Mutations in a minibinder against an Aeromonas YhcH/YjgK/YiaL family protein

The binder covers a surface of this Aeromonas YhcH/YjgK/YiaL family protein where a helix and the loop after it lie beside a strand, mixing hydrophobic side chains with acidic ones. All structures here are modeled, so every effect on binding is a prediction and not a measurement.

Target sequence: MIISDINRLDNLPHLRTVLQDVISIDLINLSSGEHLLEGQDLFLNRVSTTSRKVTGSKSEIHRDYIDIHLLLSGKETLGYCVKPATEAFMSNSAFNNDCELVEELVDEQFLTLNEKQFVIFYPGVWHRPMLTIDKISPIEKVVIKIHKNYIKK

Starting binder, 66 residues: GRRRISLQEIFNMGPKRLGSASLAFKFMRLVKREFSDDDDDDDDGLSVVISEEELESAYQRFVSSL

In silico complex, binder last:
Amino acid sequence: MIISDINRLDNLPHLRTVLQDVISIDLINLSSGEHLLEGQDLFLNRVSTTSRKVTGSKSEIHRDYIDIHLLLSGKETLGYCVKPATEAFMSNSAFNNDCELVEELVDEQFLTLNEKQFVIFYPGVWHRPMLTIDKISPIEKVVIKIHKNYIKK
Amino acid sequence: GRRRISLQEIFNMGPKRLGSASLAFKFMRLVKREFSDDDDDDDDGLSVVISEEELESAYQRFVSSL
């Protein structure tokens, strides 16, 4: 898990080029929904929504894709678990649509993104997006999805 | 003459002419690959140095390959 800013990509050598290319897109003006950039290897979801309270929300985990949550407008709190899921869980779970969900996490921590900040969740890291610790408010964001094998190539 | 043009500017010409964000992204990446100079100390990875003639030529080659 890495927290950074679109102005500090030099600190992320493995992701710098792909992120430079994606942030060059006029992201705020993309329509809501999925946008394929390089087939299934690189795509993004443009999200226009409102934040939510932790109560009743679900945390998510992915097996095959790196998630990069980049805030374009508003403020977003995300929950996460520092310990990765076990190899047994990752191997034995179905991951329908590359996703598993759970309501409760042990030792959940929270981070808050401001505009132009992002957080990177590698496969196996539980996270709970689109939260607020204050008032429910509008969020404009992208979730960049990078297949784990795309970076190794 | 050549000037420094942002990758966002290059991407933004794409949707009107190419009809999709995916094609505009591919064109932008092609221009970046063809016209980036690893010895350019001012290269922030978000721009290229290119002339309008070179950019239009790259566009025509890209469209012809579709």

From the binder's first helix, Gln8 rests on target Ser24 and Phe11 on target Ile25. From its second, Phe25 packs against target Asp21, Val22, Ile25, Leu37 and Leu42, with binder Met28, Arg29 and Lys32 gathered around that aspartate. Binder loop residues Asp44 and Leu46 reach target Gln20. Each candidate is built on the baseline, the best design so far, and compared with it.

1. The predicted effect of R29Q on binding is strongly unfavorable. Binder Arg29 forms salt bridges with target Asp21 and Glu38 and a hydrogen bond to Tyr150. Glutamine is shorter and neutral, and with it the binder finds no reliable pose, which suggests that the charge pairing helps hold it on this site.

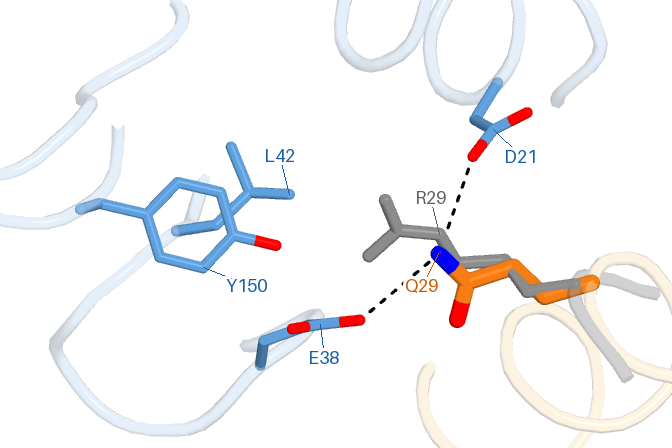
R29Q near target Asp21, Glu38 and Tyr150, with the old side chain gray, the new one orange and target residues blue. The close-ups each come from a single predicted structure, whose polar contacts are dashed; the discussion ignores those that don't recur across predictions.

2. F11L is modeled as sharply affinity-lowering. Binder Phe11 packs on target Ile25, whereas the leucine version has no convincing placement. Leucine is also hydrophobic, so the size or flat shape of the ring probably matters.

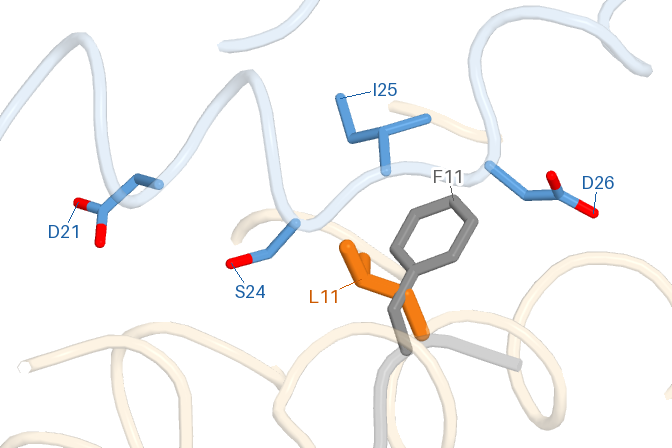
F11L beside target Ser24, Ile25 and Asp26.

3. F25V+R29I+K32G is expected to make a much looser binder. It shrinks the binder's central ring and removes both positive charges that pair with target Asp21, leaving no dependable pose. Any of these losses could contribute.

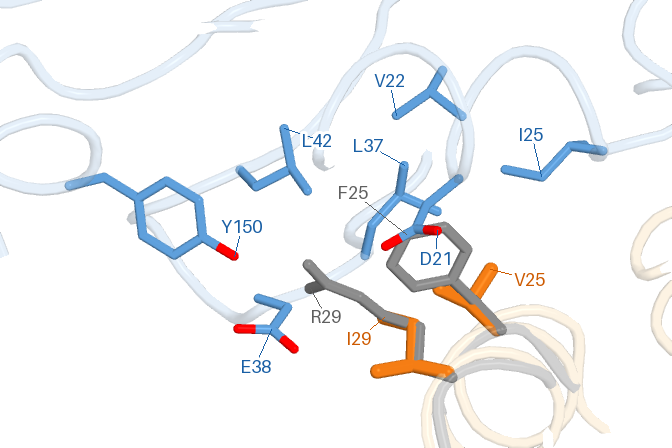
F25V and R29I laid onto the earlier pose, near target Asp21, Leu37 and Glu38.

4. For E9R+I10A+S22Q, the computed effect on binding is favorable, and this becomes the baseline. Binder Ser22 only grazes target Leu36 and Leu37, while Gln22 packs on both and makes a main-chain hydrogen bond with Leu36. The longer side chain may help seat the binder against the strand. Positions 9 and 10 make no lasting target contact before or after, but an indirect contribution remains possible.

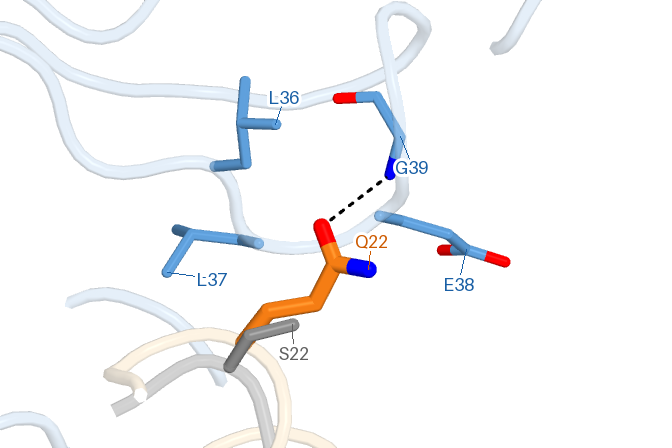
S22Q along target Leu36, Leu37, Glu38 and Gly39.

5. Q8N+Q22R+F25V+L46P is predicted to lower affinity severely. The model cannot place this binder with confidence. Valine has much less surface than binder Phe25, arginine changes the residue fitted against the target strand, and proline constrains the loop by target Gln20 and Ile23. The share of each mutation, Q8N included, is unresolved.

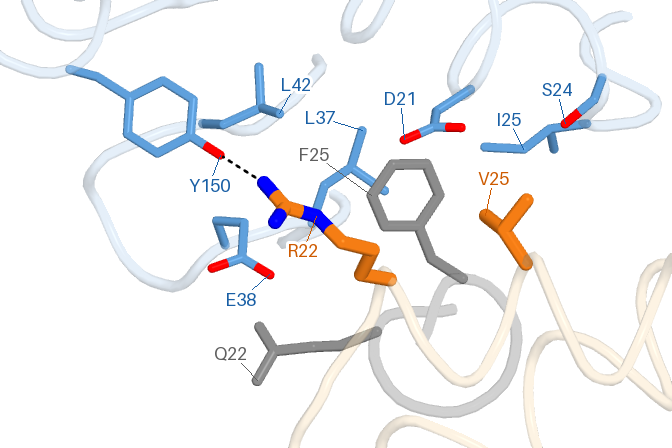
F25V and Q22R near target Ile25, Leu37 and Glu38.

6. Q8E+K32L+L46F should, by the model, bind far more loosely. Glutamate brings negative charge to a position touching target Asp26, leucine cannot keep the salt bridge from binder Lys32 to target Asp21, and phenylalanine enlarges the loop contact. No clear pose emerges; poorer charge matching is a plausible but unisolated cause.

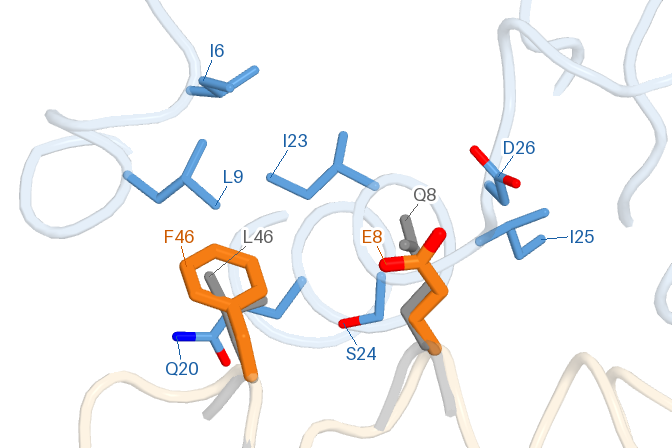
L46F and Q8E near target Gln20, Ile23, Ser24 and Asp26.

7. The modeled effect of F11L+R29H+D44Q on binding is unfavorable. The binder shifts to a different pose, giving up the contacts these positions made with target Ile25, Asp21, Glu38 and Gln20. Binder Leu11 now packs on target Phe110, while His29 and Gln44 merely brush target Ile133 and Asp134, respectively, apparently a poor exchange.

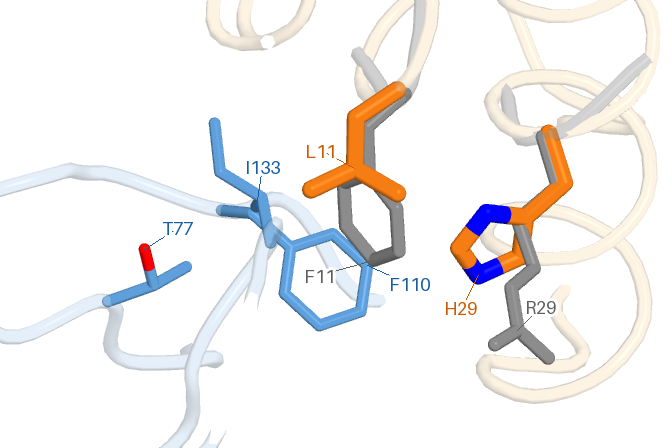
F11L and R29H near target Phe110 and Ile133, with the old binder laid onto the new pose.

8. Q8L+A21G+F25D+G45Q comes out as strongly affinity-lowering in the prediction, with no trustworthy pose. Aspartate at binder position 25 would bury a charge among hydrophobic residues and near target Asp21. Glycine also removes the methyl group that binder Ala21 sets on target His35 and may weaken the helix. Neither effect can be separated from the other mutations.

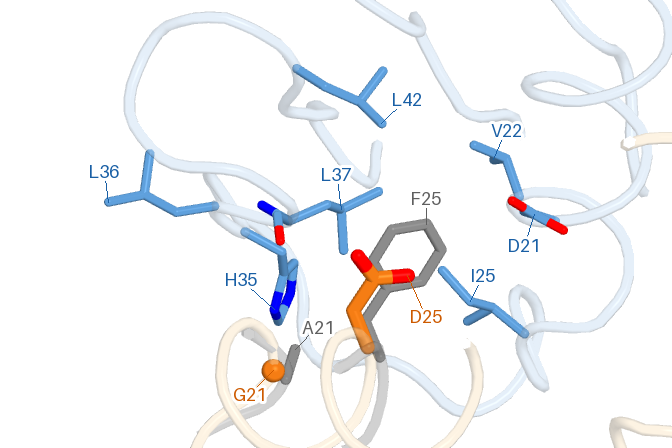
F25D and A21G laid onto the earlier pose, near target Asp21, His35 and Leu37.

9. A21F+F25I+M28R is expected to loosen binding greatly. It puts a bulky ring where binder Ala21 meets target His35, trades the central ring for a branched side chain, and replaces the methionine lying on target Asp21 and Ser24. No settled pose results, perhaps because the second helix no longer matches the surface.

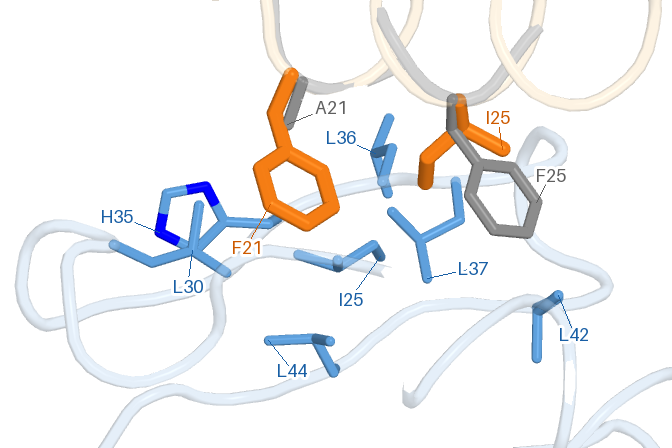
A21F and F25I laid onto the earlier pose, near target Ile25, His35 and Leu37.

10. Q8N has a favorable predicted effect on binding and is carried forward. Binder Gln8 lies on target Ser24 and Asp26; Asn8 packs on Ile25 and Asp26 and hydrogen-bonds to the Asp26 backbone. The shorter amide seems better placed for this target loop. Elsewhere, binder Leu46 gains contact with target Ser24, and binder Asp44 loses its hydrogen bond to target Gln20. The same mutation was in candidate 5, where its companions probably masked the benefit.

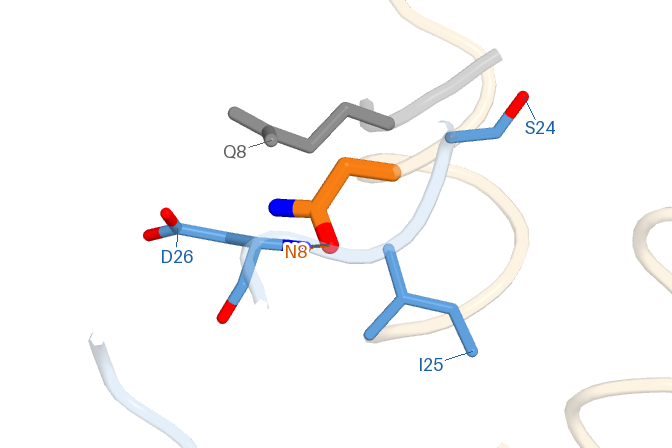
Q8N beside target Ser24, Ile25 and Asp26.

11. P15L+D41S+D42E+L46Y is modeled as affinity-enhancing and becomes the baseline. Binder Tyr46 covers target Gln20, Ile23 and Ser24, as leucine did, though with a broader face. Binder Gln22 gains packing on target Glu38 and loses it on Leu36. The other mutated positions make no persistent target contact. Removing proline may steady the first helix, but the contacts alone do not explain the gain.

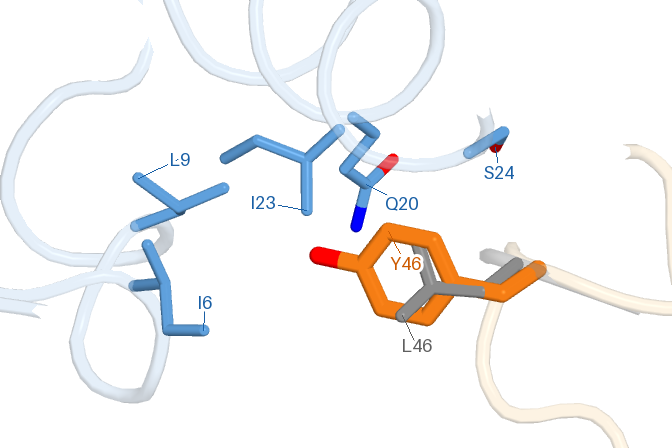
L46Y against target Gln20, Ile23 and Ser24.

12. F11V+R29P+G45W is computed to make a far looser binder, with no credible pose. Valine offers less surface to target Ile25, and proline removes the salt bridges to target Asp21 and Glu38 while probably disrupting the binder's second helix. Tryptophan adds bulk where glycine just skims target Ser24.

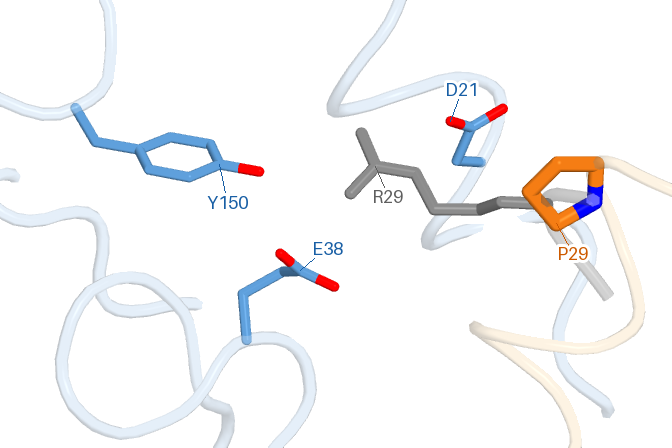
R29P near target Asp21, Glu38 and Tyr150.

13. The predicted effect of F11M on binding is strongly unfavorable. Methionine still packs on target Ile25, but its neighbors shift: binder Leu7 leaves target Ser24, and binder Asn8 loses its Ile25 packing and moves its hydrogen bond from the Asp26 backbone to that of Ser24. Renewed contacts from binder Gln22 and Asp44 do not compensate. The ring may therefore help position the whole first helix.

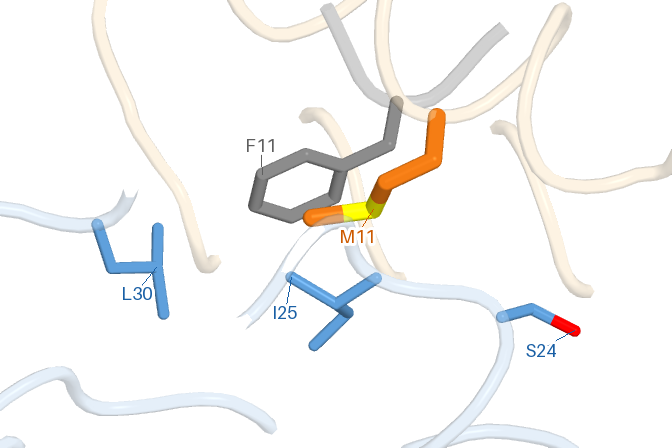
F11M near target Ser24, Ile25 and Leu30.

14. R29N is modeled as roughly affinity-preserving, and the baseline stays. The pose changes, however. Instead of pairing with target Asp21 and Glu38, binder Asn29 packs on target Glu34 and hydrogen-bonds to its backbone and to target Asn45. The tie thus seems to reflect another way of docking, and does not show that the original pose can spare arginine.

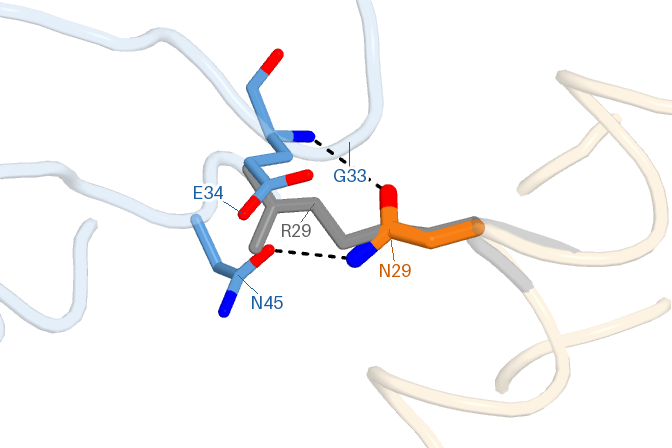
R29N near target Gly33, Glu34 and Asn45, with the old binder laid onto the new pose.

15. L7Y+F11L+F25M+Y46Q is expected to bind much more loosely. The binder's rings at positions 11, 25 and 46 all go, a larger residue replaces Leu7 against target Ser24, and no pose is well supported. This echoes F11L alone, although the other mutations may add to the loss.

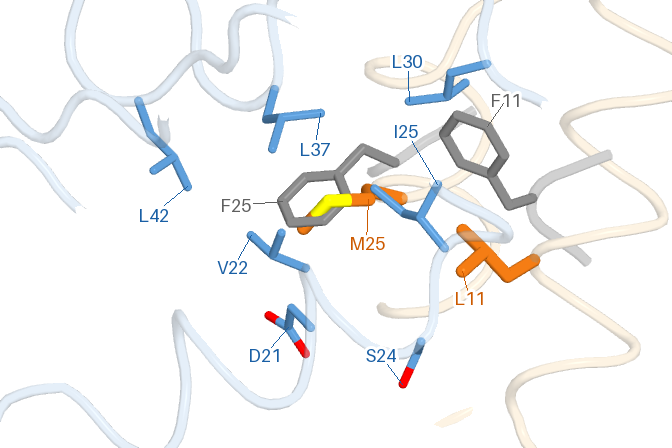
F25M and F11L near target Val22, Ile25, Leu37 and Leu42.

16. For F11Y+Q22N+K32R, the computed effect on binding is unfavorable. Binder Tyr11 still packs on target Ile25. Binder Asn22 keeps the main-chain bond with target Leu36 and the packing on Leu37, but lacks glutamine's reach to Glu38 and the Gly39 backbone. Binder Arg32 keeps the salt bridge to target Asp21 and adds hydrogen bonds to Ser24 and the Gln20 backbone. These and other small gains may be outweighed by the shorter amide or the added hydroxyl.

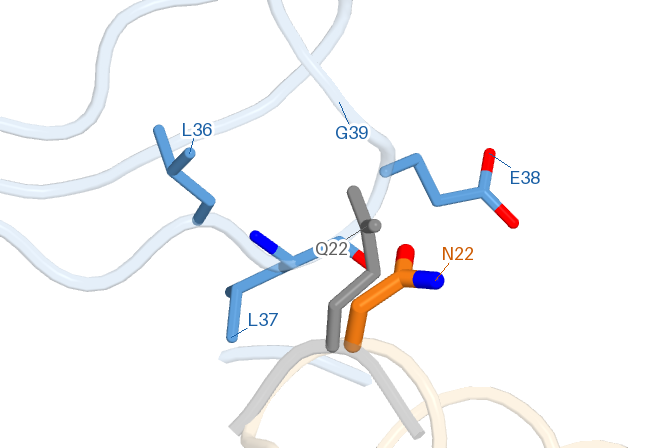
Q22N along target Leu36, Leu37, Glu38 and Gly39.

The best design is candidate 11, carrying Q8N+E9R+I10A+P15L+S22Q+D41S+D42E+L46Y. Its interface is modeled with confidence, and it is predicted to bind far better than the starting design.

Final sequence: GRRRISLNRAFNMGLKRLGSAQLAFKFMRLVKREFSDDDDSEDDGYSVVISEEELESAYQRFVSSL

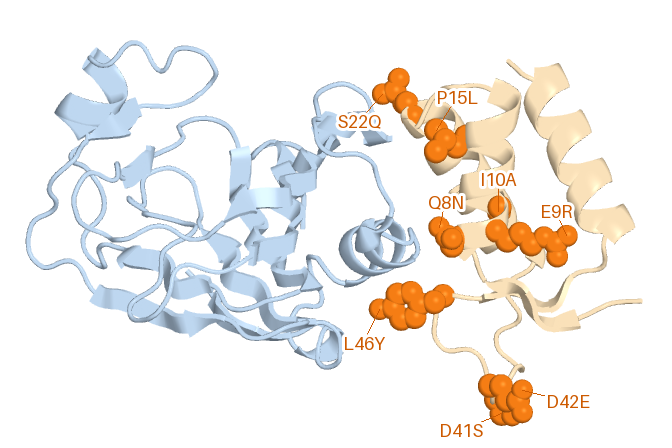
The final complex, with the target pale blue, the binder pale orange and side chains that differ from the start shown as orange spheres.

On this target, the predictions favor phenylalanine at binder position 11, against target Ile25, and at position 25, over the hydrophobic patch of target Val22, Ile25, Leu37 and Leu42. The case for Phe11 rests on single mutations, while Phe25 is only ever replaced in combination. The acidic target residues Asp21 and Glu38 appear to want long, positive side chains, supplied in this pose by binder Arg29 and Lys32.

Around that core, the models favor a short amide at binder position 8 for the target Asp26 backbone and, less directly, a longer amide at position 22 along the target strand. Binder Leu7 and Met28 pack on target Ser24, and leucine or tyrosine at binder position 46 covers target Gln20 and Ile23. The predictions argue against replacing either phenylalanine with a nonaromatic residue, and against removing positive charge or adding negative charge opposite the target's acids.